Researcher: The site on our target, a UPF0033 domain-containing protein from Actinomycetota, is mostly helical and mixes greasy side chains with charged ones. How does a nanobody cover the first kind without stranding the second away from water?

The target sequence is MATELDCRGKRCPLPIIELSKKIKESELGQEVLLLSDDPATAADLTAWARMTGNEFKVISTDNFLITKSN

The starting nanobody is QVQLQESGGGLVQAGGSLRLSCATSTHLSDGYSIAWFRQAPGKEREFVAVLFLGIDIADYANSVKNRFTISRDNAKNTVYLQMNSLKPEDTAVYYCAARTGFSGADRPETYDNWGQGTQVTVSS

Backbone model:
């Protein structure tokens, strides 16, 4: 079951910073559903995921599913 | 708006170490990234390292991995570049730069604020 993190209305990189905090608190394999409507979200999230070794996929417009990976 | 000042450059023999400092005029919010670039005579600015302040993660150019470490002092408005096992090829003017965001942090054109540079010379 994914935990929802609603960052709509926030500008990048703030949604990614909040996501990073949430993921640090999470258990391996836990999923976070990030809601973010800043157009830069996908690019910043791509960079963040690469740097941290986590995974994400685009579910729909403004909806991103992140999995804490190891 | 933010002003950056590099220090700590100098002349060092190959195999030696230097620590560069990048002082910022104000506290930078968690949205900032601080990077080091370098430029040798006749070459373009080359990415060296970046620290993403809000997530406290560093990234490095392949040519400096395992030799250089970027860090910050939480009590000071200062980011450091520790340079170990220096090679003549590391000779350059080193610049620190600041921007917001994560994407494209290895490209100099994405940075809004630059220091004046500090010379590092590594003799063989």
């Amino acid at each position: 079951m994914a935990t929802e993190l609603d960052c709509r209305g926030k500008r990048c990189p703030l949604p990614i910073i909040e996501l990073s905090k949430k993921i640090k608190e999470s258990e391996l394999g836990q999923e976070v559903l990030l809601l973010s409507d800043d157009p830069a979200t996908a690019a910043d999230l791509t960079a963040w995921a690469r740097m941290t070794g986590n995974e994400f996929k685009v579910i729909s417009t403004d909806n991103f599913l992140i999995t804490k990976s190891n | 708006q933010v002003q950056l000042q590099e220090s700590g450059g100098g002349l060092v023999q190959a195999g030696g170490s230097l620590r560069l400092s990048c002082a910022t005029s104000t506290h930078l919010s968690d949205g900032y990234s601080i990077a080091w670039f370098r430029q040798a005579p006749g070459k373009e600015r080359e990415f060296v390292a970046v620290l993403f302040l809000g997530i406290d993660i560093a990234d490095y150019a392949n040519s400096v991995k395992n030799r250089f470490t970027i860090s910050r002092d939480n009590a000071k408005n200062t980011v450091y570049l520790q340079m170990n096992s220096l090679k003549p090829e590391d000779t350059a003017v080193y610049y620190c730069a600041a921007r917001t965001g994560f994407s494209g942090a290895d490209r100099p054109e994405t940075y809004d604020n630059w220091g004046q540079g500090t010379q590092v010379t590594v003799s063989s």

Modeller: Every structure and binding effect we discuss is computed, not measured. Numbering runs sequentially along each chain, without an antibody scheme. Each mutant is built on and compared with the template, the best design so far.

Researcher: Does S103Y help, hurt or make no difference?

Modeller: It is predicted to be neutral. In CDR3, both Ser103 and the tyrosine rest against target Ala43 and hydrogen-bond through the backbone to target Asp44. The ring finds no new partner, and serine stays.

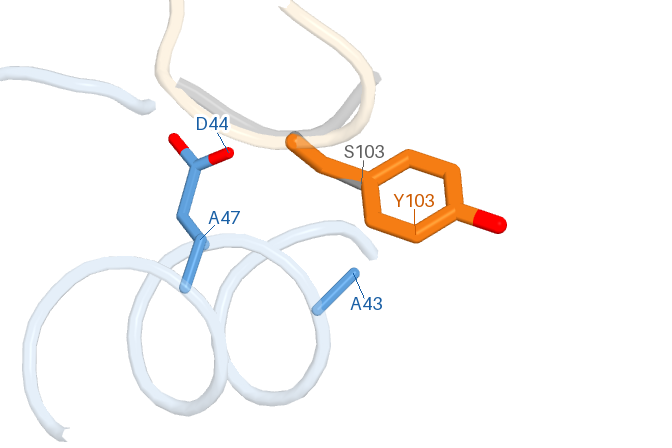
S103Y beside target Ala43, Asp44 and Ala47, with the old side chain gray, the new orange and the target blue. Throughout, dashed lines are the polar contacts of just the one model drawn; some don't hold up in repeat predictions, and the text doesn't count them.

Researcher: What does G101M/F102N do to affinity?

Modeller: Predicted affinity falls. In CDR3, Gly101 only grazes the target, while Phe102 covers target Pro13, Ile16 and Asp44, with a backbone hydrogen bond to the aspartate. The mutant has no reliable placement, and either substitution could be responsible.

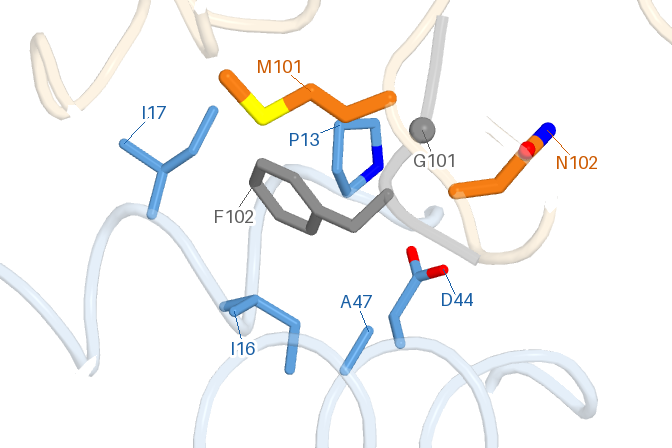
G101M/F102N laid onto the template's pose, near target Pro13, Ile16 and Asp44.

Researcher: Is binding better or worse with F102N alone?

Modeller: Worse, the prediction says, again without a dependable pose. This substitution is harmful by itself, probably because a small polar amide cannot replace the ring's nonpolar contact with target Pro13 and Ile16.

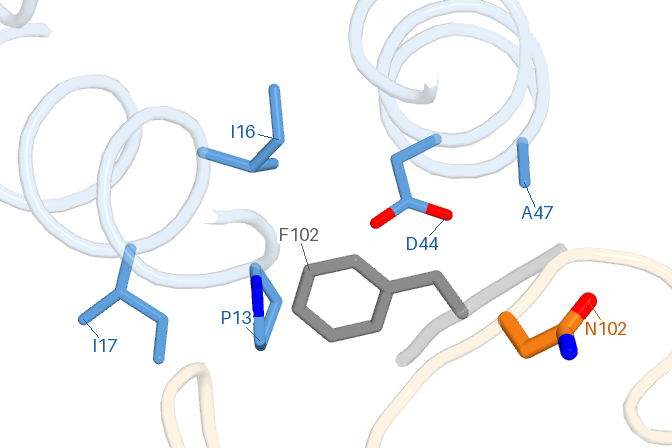
F102N laid onto the template's pose, near target Pro13, Ile16 and Asp44.

Researcher: Is F102Q/S103G predicted to be the better binder?

Modeller: No, it is predicted worse, and its placement is uncertain. Another amide replaces the ring, while glycine removes the side chain against target Ala43 and may loosen CDR3. Their effects cannot be separated.

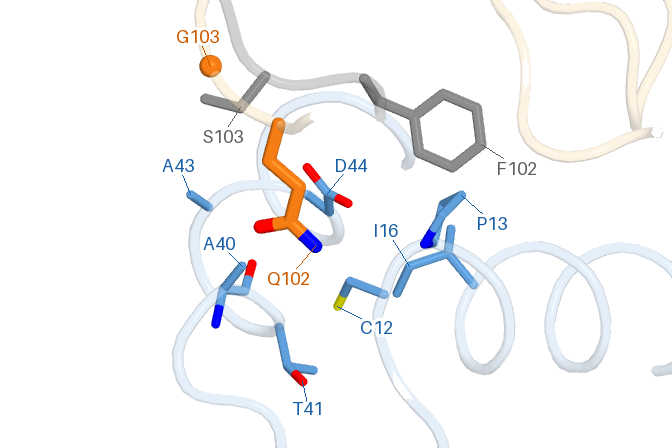
F102Q/S103G laid onto the template's pose, near target Pro13, Ala43 and Asp44.

Researcher: Is I55Y/F102L positive, negative or null for affinity?

Modeller: Negative, as modelled, with no trustworthy pose. Ile55 in CDR2 lies against target Ser20 and makes a backbone hydrogen bond to target Lys24. Tyrosine may crowd that helix, or leucine may fit poorly in place of Phe102.

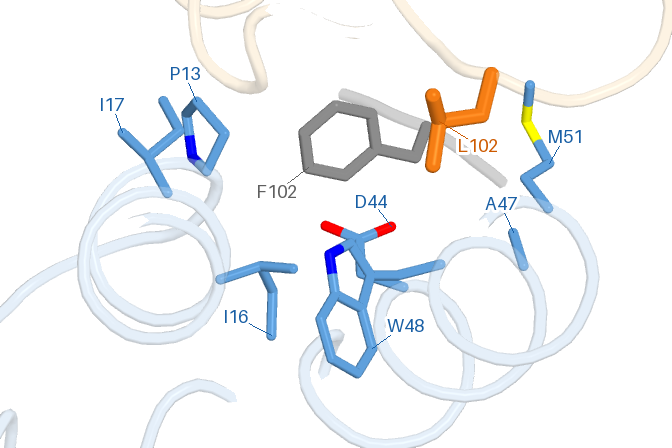
F102L near target Pro13, Ile16 and Asp44.

Researcher: How do you rate F52V?

Modeller: Neutral in the prediction, with a caveat. Phe52 in CDR2 leans on target Met51, and the valine mutant settles into no convincing pose. The tie is weak evidence that the ring is dispensable, and Phe52 stays.

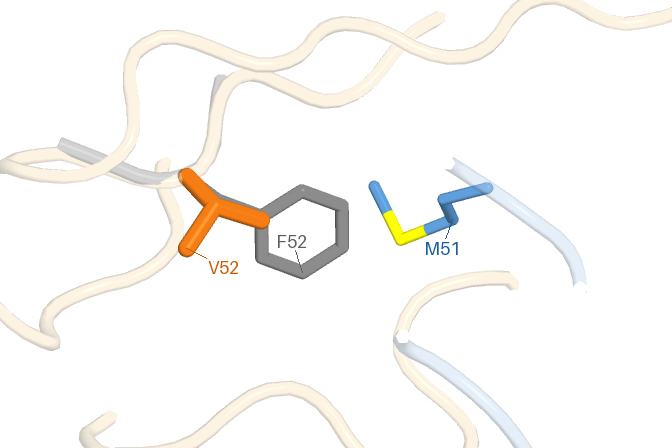
F52V beside target Met51.

Researcher: Evaluate D30G/I57L for affinity.

Modeller: There is no discernible predicted effect. CDR1 position 30 only brushes target Ile17 either way. In CDR2, leucine meets target Met51 as Ile57 does, so similar aliphatic side chains seem to serve equally.

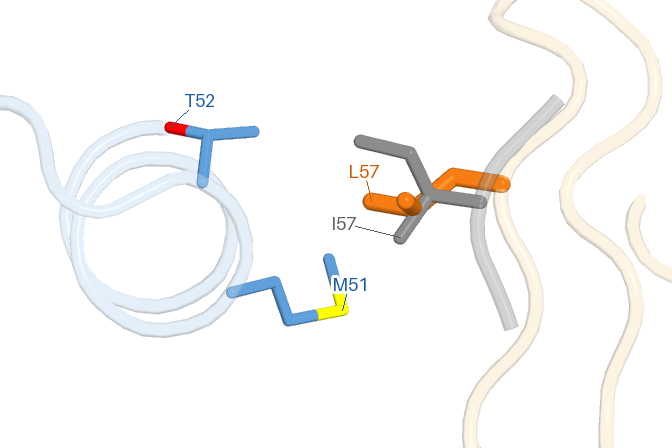
I57L beside target Met51 and Thr52.

Researcher: Does binding get better or worse with I55V?

Modeller: Neither, by the prediction. Valine keeps the contact with target Ser20 and the backbone bond to Lys24, and adds contact with target Ile17. It branches like isoleucine, which may explain the tolerance, but Ile55 stays.

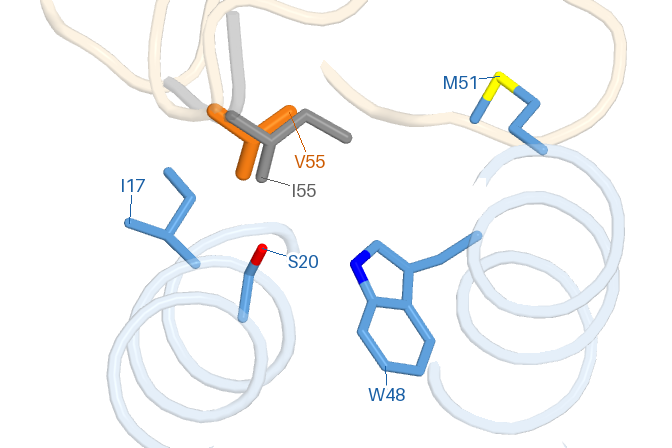
I55V near target Ile17, Ser20 and Trp48.

Researcher: Is T100Y expected to bind better?

Modeller: Yes, it is predicted better and becomes the template. Thr100 in CDR3 has no lasting target contact, whereas tyrosine reaches target Pro13, and aromatic faces pair well with proline rings. Binder Asp59 also gains contact with target Met51. Phe102 shifts toward target Ile17, giving up Ile16 and Asp44, backbone bond included. The new contacts apparently outweigh those losses.

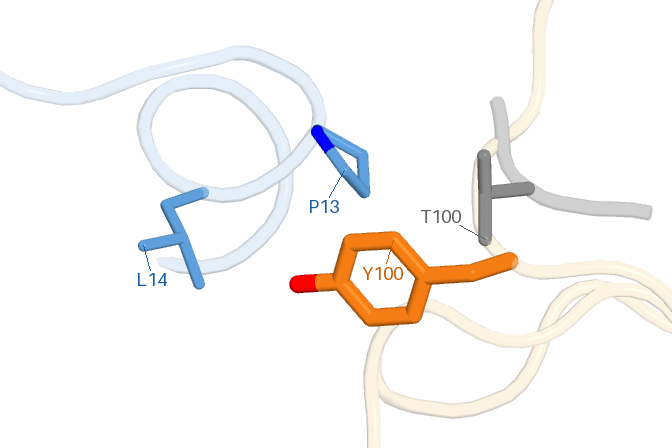
T100Y beside target Pro13 and Leu14.

Researcher: Rate G54V/I55T/Y100W as positive, negative or null.

Modeller: Strongly negative in the prediction, with no credible pose. Valine adds bulk where CDR2's Gly54 skims target Ile17, threonine makes Ile55's contact with that helix more polar, and tryptophan enlarges the ring on target Pro13. Any could contribute.

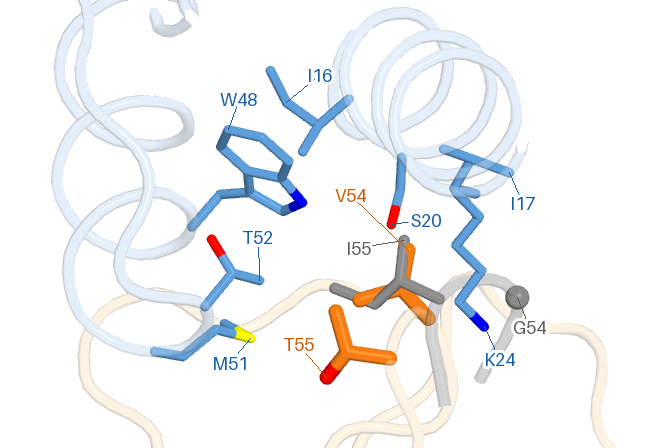
G54V/I55T near target Ile17, Ser20 and Lys24.

Researcher: Does G31K/G54D/F102H help or hurt?

Modeller: It is predicted to hurt badly, and the placement is unreliable. Gly31 in CDR1 and Gly54 both skim target Ile17, while Phe102 covers it and Pro13. Two charges and a polar ring plausibly suit that greasy patch poorly.

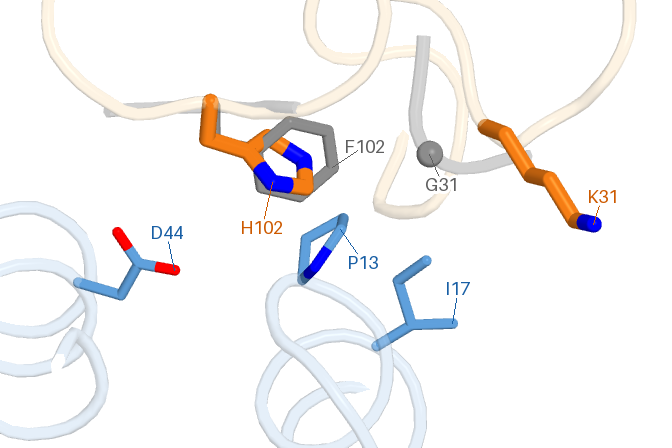
G31K/F102H laid onto the template's pose, near target Pro13, Ile17 and Asp44.

Researcher: What is the effect of D30N on affinity?

Modeller: None that the prediction can discern. Aspartate and asparagine both make only glancing contact with target Ile17, so the charge seems to do little in this template. Asp30 stays.

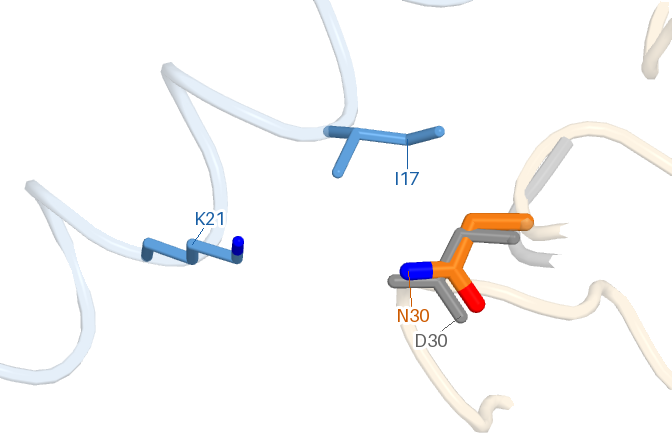
D30N near target Ile17 and Lys21.

Researcher: Is binding better or worse with G31F/G54Y/F102W?

Modeller: Far worse, as computed, with no dependable pose. Two glycines gain rings and Phe102 grows, all around target Pro13 and Ile17. Crowding is a reasonable guess, as is losing the backbone shapes that glycine allows.

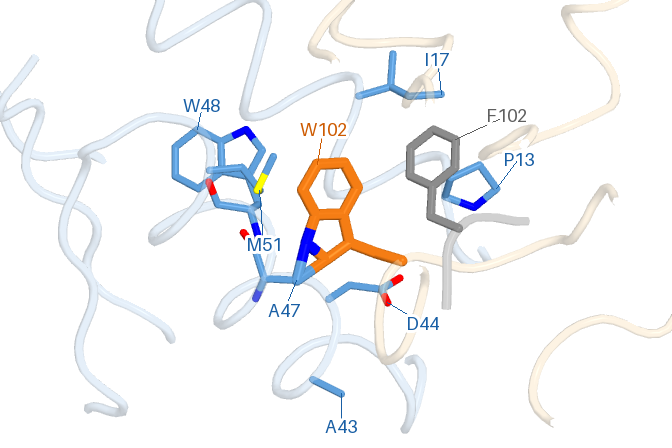
F102W near target Pro13, Ile17 and Trp48.

Researcher: Is I57Y/Y100L/S103N the better predicted binder?

Modeller: No, it is predicted much worse, and its position is uncertain. It adds bulk against target Met51, removes the ring on target Pro13, and changes a serine that here only brushes target Ala43 and Asp44. No single cause can be assigned.

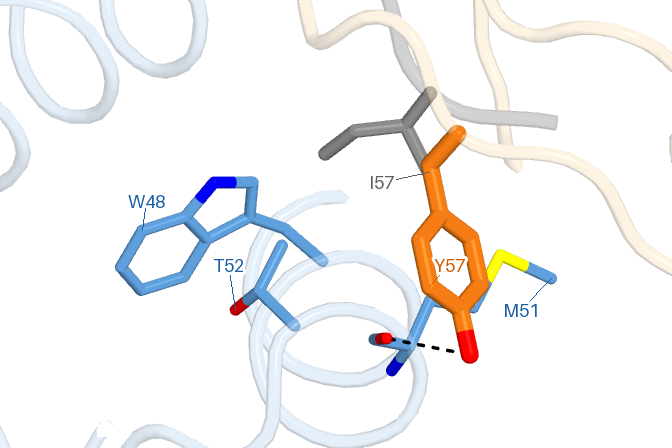
I57Y near target Trp48, Met51 and Thr52.

Researcher: Is L53Y positive, negative or null?

Modeller: Null, according to the prediction. Leucine and tyrosine at this CDR2 position both scarcely reach target Ile17, so the ring probably has nothing to cover. Leu53 stays.

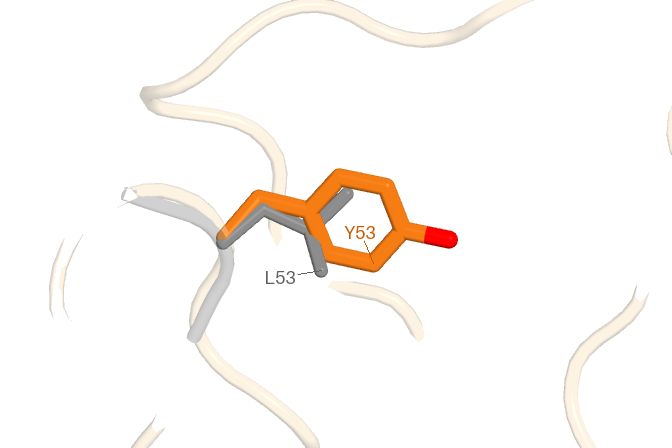
L53Y, with no target residue close enough to draw.

Researcher: How do you rate L53V/G54S/F102I?

Modeller: It is predicted to help, and becomes the template. Val53 loses steady target contact, and Ser54 lightly touches target Ile17 and Lys21. Ile102 keeps target Pro13 but trades Ile17 for Ile16 and Asp44. Binder Asp30 now forms a salt bridge with target Lys21, and Ser103 settles onto target Ala43. A compact nonpolar residue at 102 may let the loops seat better, but the credit belongs to the set.

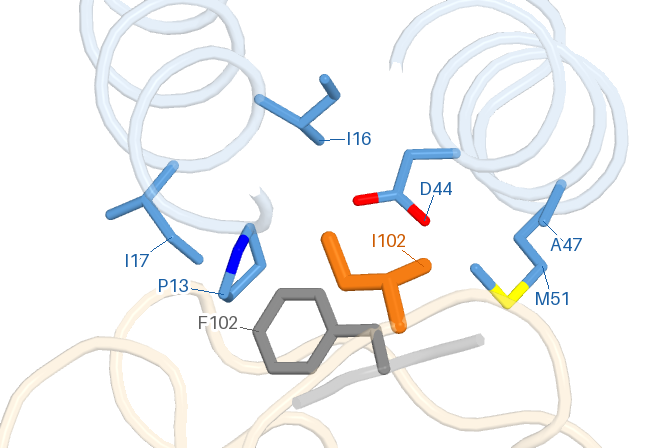
F102I near target Pro13, Ile16 and Asp44.

Researcher: Evaluate G101S/I102F/T110S for affinity.

Modeller: Predicted affinity decreases. Yet Ser101 gains a hydrogen bond to target Asp44, and Phe102 keeps isoleucine's contacts while adding target Trp48 and a backbone bond to Asp44. CDR3 position 110 stays out of steady contact. These contacts do not explain the decline, and the template stands.

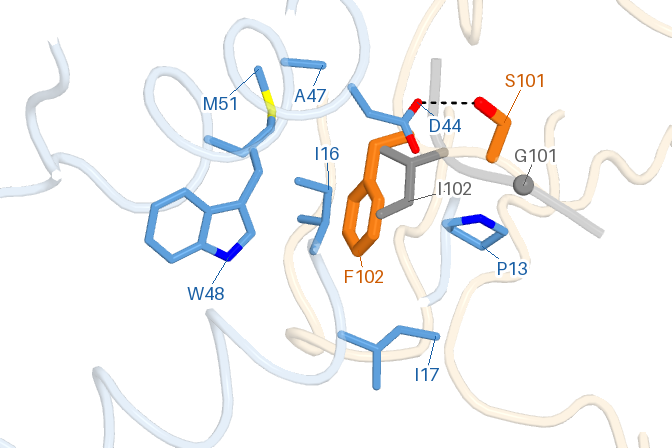
G101S/I102F near target Pro13, Asp44 and Trp48.

Researcher: Does binding get better or worse with S33A/T110S?

Modeller: Better, in the prediction, so this becomes the template. Neither position 33 in CDR1 nor 110 holds a target contact before or after. An effect on loop shape is conceivable, but the interface offers no explanation and neither substitution is tested alone.

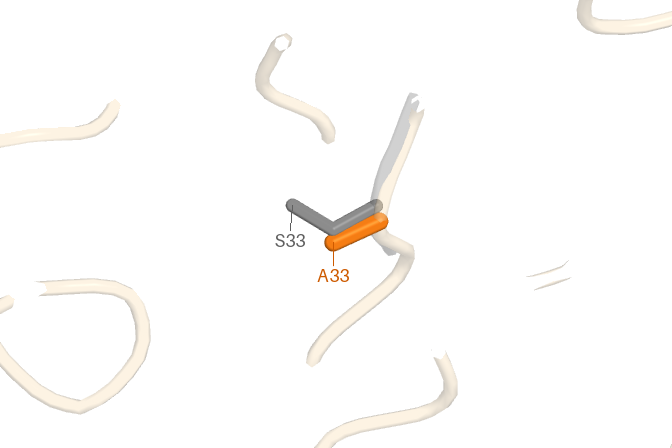
S33A, with no target residue close enough to draw.

Researcher: Is S54G/I102F predicted to bind better?

Modeller: No, far worse. Position 54 brushes the same target residues, but Phe102 covers target Pro13 and Ile17 where isoleucine covers Pro13 and Ile16. Binder Asp30 loses target Ile17 and its salt bridge to Lys21, and Ile55 loses Lys21 too. This suggests that Ser54, Ile102 or both support contacts across the loops.

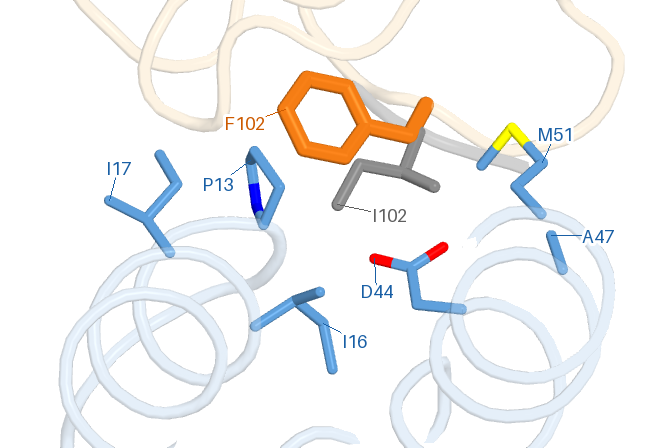
I102F near target Pro13, Ile16 and Ile17.

Researcher: Which design comes out best overall?

Modeller: The one carrying S33A/L53V/G54S/T100Y/F102I/T110S. It is predicted to bind far better than the start, with a confidently modelled interface.

Its sequence is QVQLQESGGGLVQAGGSLRLSCATSTHLSDGYAIAWFRQAPGKEREFVAVLFVSIDIADYANSVKNRFTISRDNAKNTVYLQMNSLKPEDTAVYYCAARYGISGADRPESYDNWGQGTQVTVSS

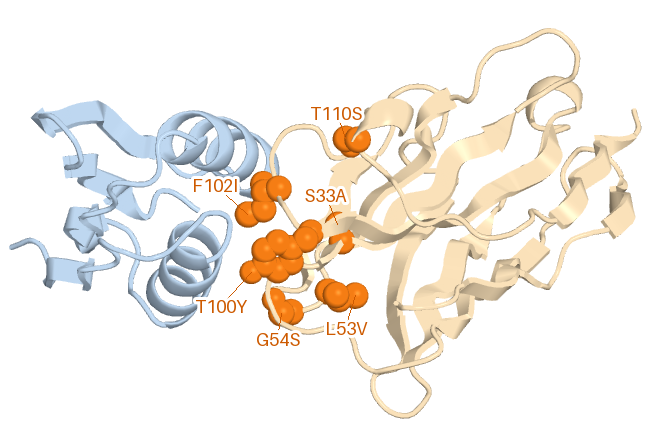
The final complex, target pale blue and binder pale orange, with side chains that differ from the start as orange spheres.

Researcher: What does this target want from a binder?

Modeller: The predictions favor nonpolar cover on the target's Pro13, Ile16 and Ile17: an aromatic Tyr100, a compact Ile102 in the company of Val53 and Ser54, and a branched aliphatic residue at 55, whose backbone bonds to target Lys24. Target Met51 takes Phe52 and an aliphatic residue at 57.

Polar partners complete the modelled interface. Binder Asp30 pairs with target Lys21, Asp59 pairs with target Arg50, and Ser103 hydrogen-bonds to target Asp44.

The predictions disfavor polar residues at binder position 102, most clearly asparagine. They also disfavor bulk or charge at 31 and 54, though that evidence comes only from combined substitutions. Larger rings at 53 and 103 bring no predicted gain, and extra contacts alone do not guarantee one.